Q: The target is YunG, from Pseudomonadota: MTQEAQTPAVSKTFATPIELYRALLRVWSGDTSSPTHAWSATNPAQNHCSVTALIVHDCFGGEILTTRTSGGTHFYNLIDGKRWDLTISQFAEPIPFDDTRSSREEAFADTSREKYEMLKSRLVRLC

The starting nanobody, numbered sequentially along its chain, is: QVQLVESGGGMVQPGGSLRLSCAASGFTFSDYSMSWVRRAPGKGPEWVSTIHSPLDVTYYADSVKGRFTISRDNAKNTLYLQMNSLKPEDTALYYCARLNERSLRRGDYDHWGQGTQVTVSS

The predicted pose of the binder on its target:
Amino acid sequence: MTQEAQTPAVSKTFATPIELYRALLRVWSGDTSSPTHAWSATNPAQNHCSVTALIVHDCFGGEILTTRTSGGTHFYNLIDGKRWDLTISQFAEPIPFDDTRSSREEAFADTSREKYEMLKSRLVRLC
Amino acid sequence: QVQLVESGGGMVQPGGSLRLSCAASGFTFSDYSMSWVRRAPGKGPEWVSTIHSPLDVTYYADSVKGRFTISRDNAKNTLYLQMNSLKPEDTALYYCARLNERSLRRGDYDHWGQGTQVTVSS
């Protein structure tokens, strides 16, 4: 039984979080938002915080973090001691960062395996 | 020592433009979100604009939306405020402020510059 028959991991595709962010802007859609279709092309990061935090974690490691907003739990990342929130642009006003430690499990509960795999597939296809 | 030094203020007629600069030193500029805050005669501080680090997402007070543009140049450690369509009510002392690293909330600043005066009058 082989463990590594798939395409290369998304983690080998992007050198920096900014590179990943630019690619995400091109592949975020209503199909990958949570909830599905709660999304607009004029706010491309809308409702993508958990699925994006999972992909950032795949690419760069570190920690998944959360904060409380008026809309609920918001997911982002800590990489080498620096906060990275690739979906911050979804908010119309500044938010507080509580930097509460979270997990891949909690992030997956906020999205789905299907949306995560779909987004990863789109990112690999851009390369 | 953290230092923030504003410049670019002056007198301008209504409808005119100014560009403010804030030179930062003594810290890793690119790691911090930055704001412009202004104080008009007889009034308390009023938040104007914020630029989030590291993605440079911007926020504006309703009173300046569409007229002012915040930006930064991390290679030069400099924050900017481009002010267009200036009105007499924009007359104020403009401060560059560094946000507390743990919050993007307005009014949560840990360092300030000395301010630069903007006067809009006929």
């Amino acid at each position: 039984m082989t463990q590594e028959a798939q395409t290369p991991a998304v983690s080998k595709t992007f050198a920096t979080p900014i590179e990943l962010y630019r690619a995400l802007l091109r592949v975020w859609s209503g199909d990958t938002s949570s909830p599905t279709h709660a999304w607009s092309a004029t706010n491309p990061a809308q409702n993508h915080c958990s699925v994006t935090a999972l992909i950032v974690h795949d690419c760069f490691g570190g920690e998944i973090l959360t904060t409380r907003t008026s809309g609920g739990t918001h997911f982002y990342n800590l990489i080498d001691g620096k906060r990275w929130d690739l979906t911050i642009s979804q908010f119309a006003e500044p938010i507080p960062f509580d930097d509460t430690r979270s997990s891949r499990e909690e992030a997956f509960a906020d999205t789905s395996r299907e949306k995560y795999e779909m987004l990863k597939s789109r990112l690999v296809r851009l390369c | 020592q953290v230092q923030l030094v504003e410049s670019g203020g002056g007198m301008v007629q209504p409808g005119g433009s100014l560009r403010l600069s804030c030179a930062a030193s003594g810290f890793t500029f690119s790691d911090y979100s930055m704001s412009w805050v202004r104080r008009a005669p007889g009034k308390g501080p009023e938040w104007v604009s914020t630029i989030h680090s590291p993605l440079d997402v911007t926020y504006y007070a309703d009173s300046v939306k569409g007229r002012f543009t915040i930006s930064r140049d991390n290679a030069k450690n400099t924050l900017y405020l481009q002010m267009n369509s200036l009105k007499p009510e924009d007359t104020a002392l403009y401060y560059c402020a560094r946000l507390n690293e743990r919050s993007l909330r307005r009014g949560d600043y840990d360092h300030w510059g000395q301010g630069t005066q903007v006067t809009v009058s006929s």

A: All structures and binding changes here are computed predictions, not lab measurements.

Q: In the binder's CDR2, Y59 rests against target loop residues A92, E93 and P94. Is the Y59W variant predicted to bind more strongly than the start, or more weakly?

A: More strongly, so it becomes the baseline. W59 keeps those contacts, reaches the target's I88 and hydrogen-bonds to its F91 backbone. The larger indole probably covers more surface while offering its NH as a donor.

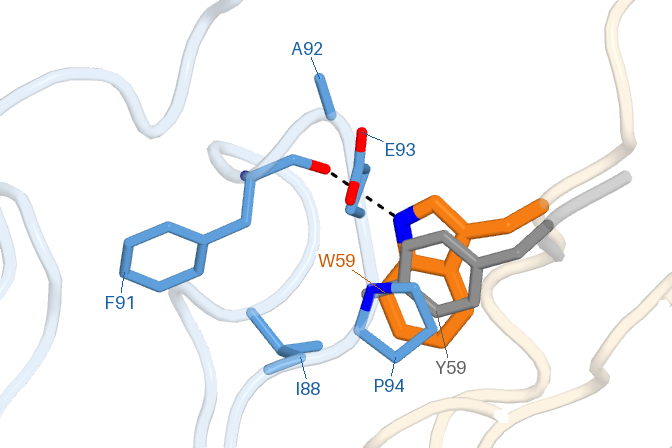
Y59W is shown with the old side chain gray, the new one orange, and target residues I88, F91, A92, E93 and P94 blue. Throughout, dashed lines are the polar contacts of just the one model drawn; the discussion ignores those that don't recur across predictions.

Q: H52, also in CDR2, touches I88 in a target helix. Is it correct to say that H52M outperforms the baseline?

A: No, predicted binding is on par, and H52 stays. Methionine touches both I88 and F97 on the target, but the added contact brings no evident benefit.

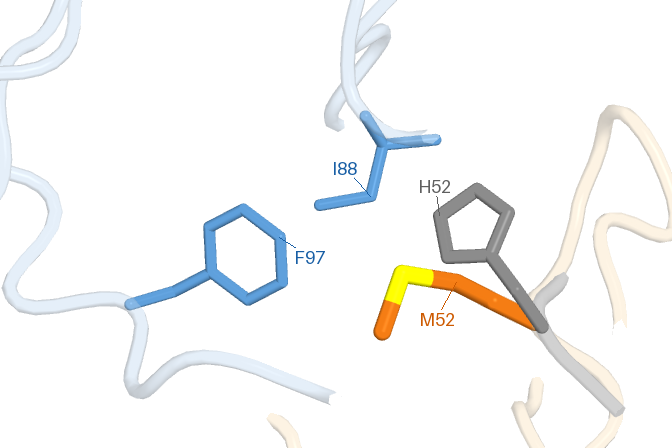
H52M is shown beside target residues I88 and F97.

Q: In CDR3, L104 lies against the target's P94 and F97 and shares a backbone hydrogen bond with I95. What's the predicted effect of L104H?

A: Positive. It joins W59 in the baseline. H104 meets the target's P96, F97 and D98 and hydrogen-bonds to the F97 backbone. A polar side chain may suit this stretch of loop better than leucine does.

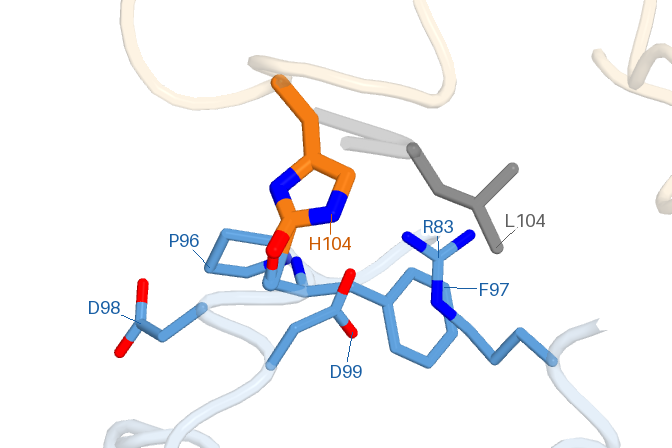
L104H is shown near target residues P96, F97 and D98, with the old binder laid onto the new pose.

Q: The binder's W59 contacts target I88, A92, E93 and P94 and bonds to the F91 backbone. True or false: reverting it with W59Y loosens binding relative to the baseline.

A: True, predicted binding is far weaker, so W59 stays. Tyrosine still touches A92, E93 and P94, but its hydrogen bond goes to the I88 backbone. It seems unable to replace the indole's packing against I88 and bond to F91.

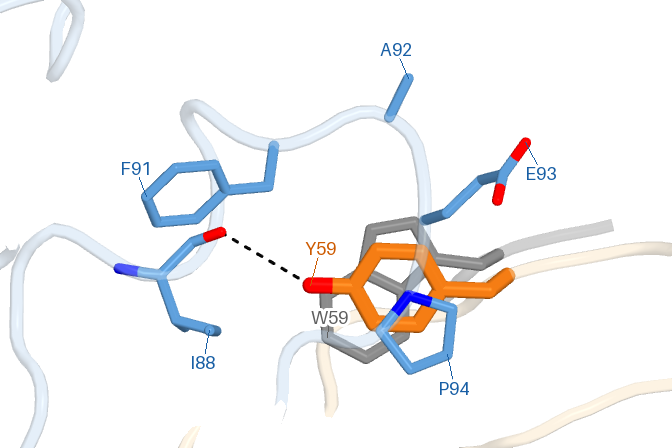
W59Y is shown among target residues I88, F91, A92, E93 and P94.

Q: P54 in CDR2 sits against K82 and W84 on a target strand. If we swap in P54A, does the binder hold on any differently?

A: Not really; the modelled hold is about the same, and P54 remains. Alanine touches the target's I18 and W84. Elsewhere, binder framework residue W47 picks up target E93, while binder H52 loses target I88. Proline's rigid ring appears dispensable here.

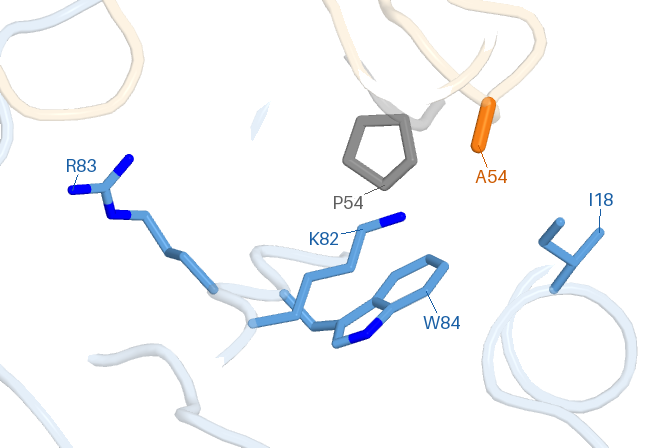
P54A is shown with target residues I18, K82, R83 and W84.

Q: W59N puts a small amide in place of the binder ring that spans target I88 to P94. What's the verdict?

A: Unfavourable, with far weaker predicted binding than the baseline. Asparagine only grazes the target's S89, F91 and A92. The pose shifts, with binder W47 meeting target A92 and E93, and binder L55 meeting target W84. These gains apparently cannot make up for the missing ring.

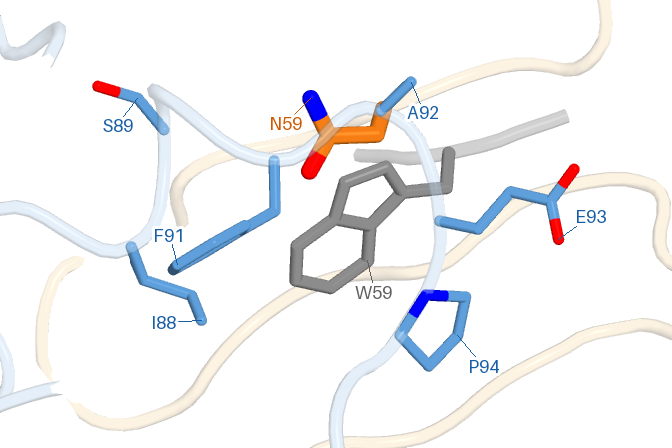
W59N is shown near target residues I88, S89, F91, A92, E93 and P94.

Q: W59L offers the same target patch, I88 to P94, an aliphatic side chain. Does that make a stronger binder than the baseline, or a weaker one?

A: A weaker one, by prediction. Leucine keeps only the target's E93, which binder W47 now touches too. Hydrophobicity alone seems insufficient without tryptophan's reach and hydrogen bond.

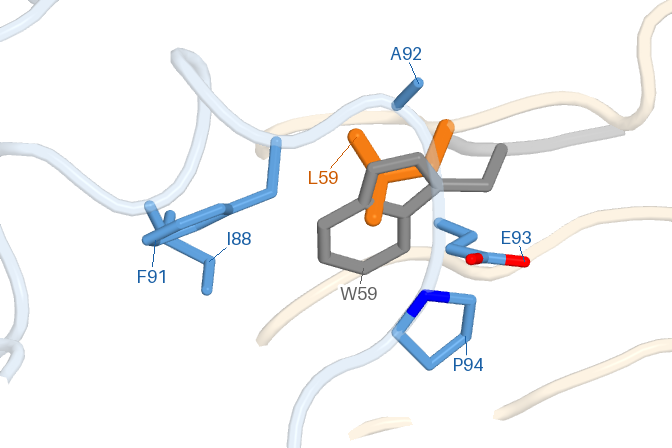
W59L is shown against target residues I88, F91, A92, E93 and P94.

Q: T50 in CDR2 touches the target's P94. Would it be correct to say T50L beats the baseline?

A: No, the two are predicted to perform alike, so T50 is kept. Leucine touches the same proline, and its extra bulk finds no new partner.

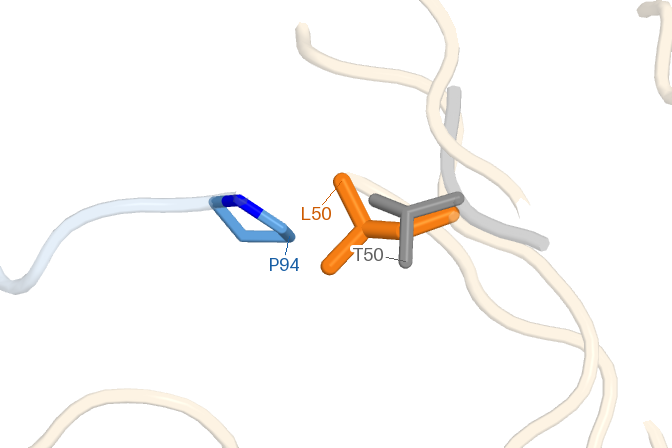
T50L is shown next to target residue P94.

Q: In the current baseline, binder H52 contacts both I88 and F97 of the target. How is H52F expected to affect binding?

A: Negatively, so histidine stays. Phenylalanine touches the same residues, and the contacts don't explain the drop.

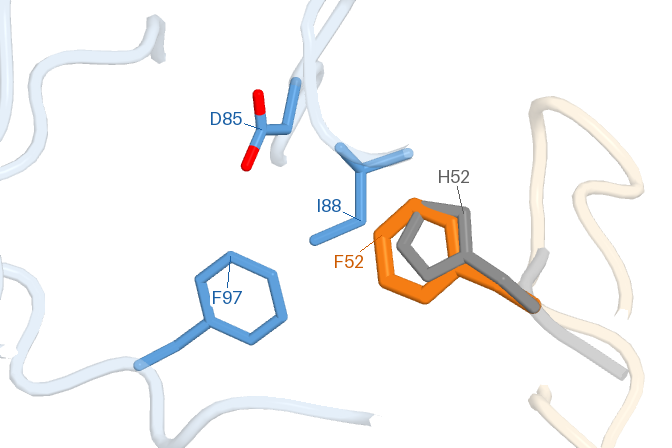
H52F is shown with target residues D85, I88 and F97.

Q: The binder's H104 lies along target P96, F97 and D98, bonding to the F97 backbone. True or false: the H104N variant binds less tightly than the baseline.

A: False; computed binding is roughly equal, and H104 is retained. Asparagine touches only F97, without that bond. Binder W47 also loses target P94, and binder E101 loses its salt bridge to target R83. Histidine's particular contacts therefore look inessential, and its advantage over leucine may lie in the polarity it shares with asparagine.

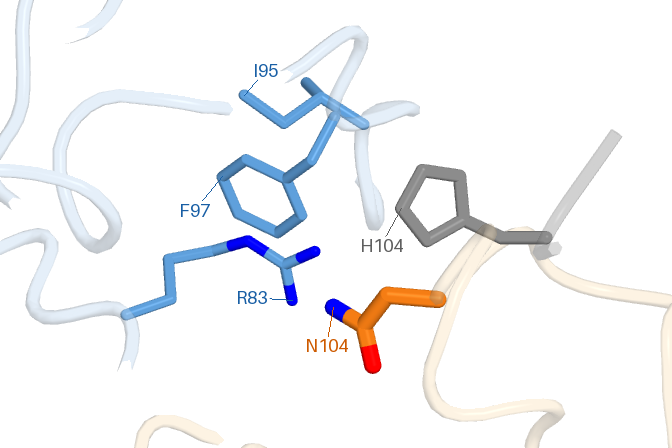
H104N is shown with target residues R83, I95 and F97, with the old binder laid onto the new pose.

Q: W59H keeps a ring NH where the binder's tryptophan bonds to target F91 and covers I88, A92, E93 and P94. Does this swap change the binder's hold?

A: Yes, it is predicted to hold far less well than the baseline. Histidine preserves the F91 backbone bond but otherwise rests only on A92. This suggests that the bond is not enough without the broad ring surface.

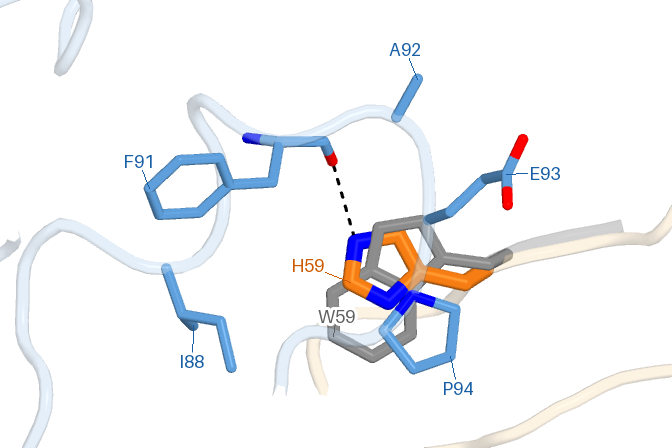
W59H is shown among target residues I88, F91, A92, E93 and P94.

Q: What's the verdict on H52I, which replaces the binder ring touching target I88 and F97 with a branched side chain?

A: Unfavourable: predicted binding falls below the baseline. Isoleucine makes no lasting contact with the target. Binder W59 gains target F91 and binder R105 gains target P96, but the salt bridge from binder E101 to target R83 disappears. Branching close to the backbone may fit poorly here, since unbranched methionine is tolerated.

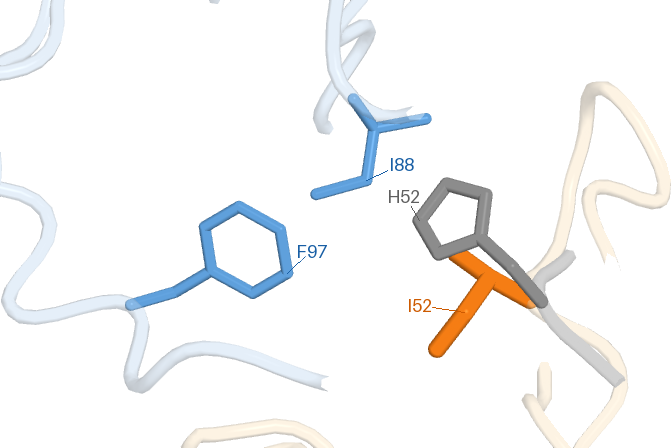
H52I is shown beside target residues I88 and F97.

Q: W59V puts valine where the binder's indole stretches from target I88 to P94. Is this variant stronger or weaker than the baseline?

A: Far weaker in the prediction. Valine merely brushes the target's S89 and F91, and is probably too short to fill the site. Binder W47 gains target E93 and binder H104 hydrogen-bonds to target D98, without rescuing it.

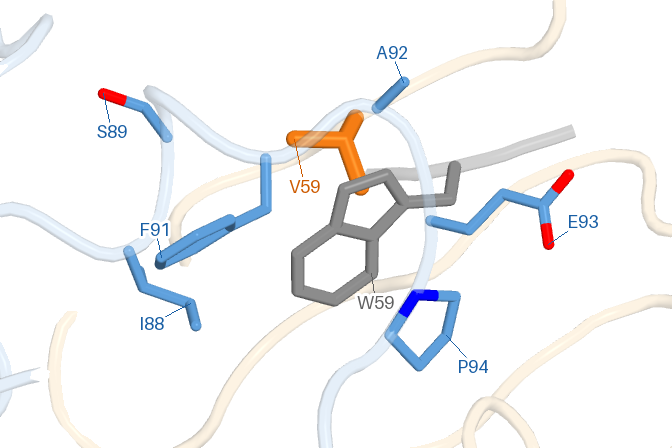
W59V is shown near target residues I88, S89, F91, A92, E93 and P94.

Q: L55 in CDR2 nestles against Y21 in a target helix and L86 in a target loop. Is it correct that L55N outperforms the baseline?

A: No, it is predicted to underperform by a wide margin, so L55 stays. Asparagine trades those contacts for a hydrogen bond to the target's D85 backbone, and binder E101 loses its salt bridge to target R83. A polar bond is probably poor compensation for leaving a hydrophobic patch uncovered.

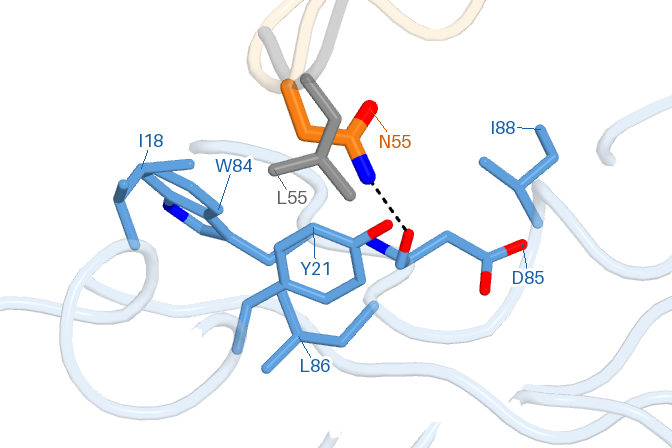
L55N is shown with target residues including Y21, D85 and L86.

Q: G107 in CDR3 has no consistent contact with the target. What's the predicted effect of G107L?

A: Positive, and strongly so. The mutation enters the baseline. L107 settles against the target's P94, and neighbouring binder residue R106 gains target P94 and I95. Leucine likely adds hydrophobic cover, and replacing a flexible glycine may also steady the loop.

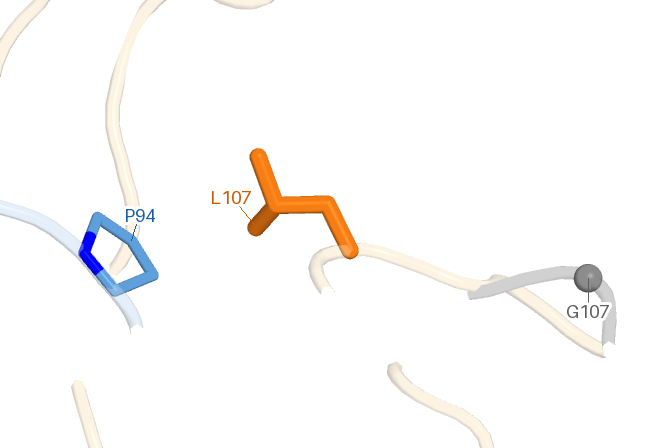
G107L is shown beside target residue P94, with the old binder laid onto the new pose.

Q: Which variant ranks highest overall?

A: The one combining Y59W, L104H and G107L. It is predicted to bind far better than the start, with a confidently modelled interface. Its sequence is: QVQLVESGGGMVQPGGSLRLSCAASGFTFSDYSMSWVRRAPGKGPEWVSTIHSPLDVTWYADSVKGRFTISRDNAKNTLYLQMNSLKPEDTALYYCARLNERSHRRLDYDHWGQGTQVTVSS

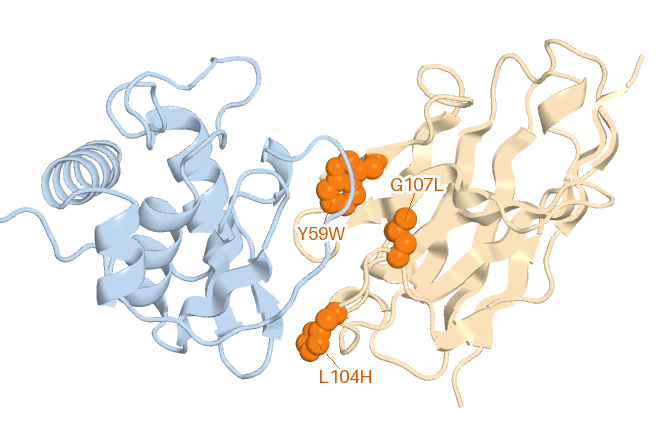
The whole complex is shown with the target pale blue, the binder pale orange, and the Y59W, L104H and G107L side chains as orange spheres.

Q: What does this target want from a binder?

A: The predictions favour broad coverage of the target's I88 and the loop around P94. In the binder, that means tryptophan at 59, combining a wide ring with a backbone hydrogen bond, and leucine rather than glycine at 107. They also favour hydrophobic leucine at 55, against target Y21 and L86.

Binder position 104 does well with polar histidine or asparagine, and 52 with histidine or methionine. Leucine at 50 and alanine at 54 make little difference. Binder D31 and E101 form salt bridges with target K82 and R83 respectively, though no mutation tests them directly.

The predictions argue against smaller side chains at binder position 59, even aromatic ones, as well as asparagine at 55 and phenylalanine or isoleucine at 52. At both 55 and 59, a hydrogen bond appears to be no substitute for lost packing.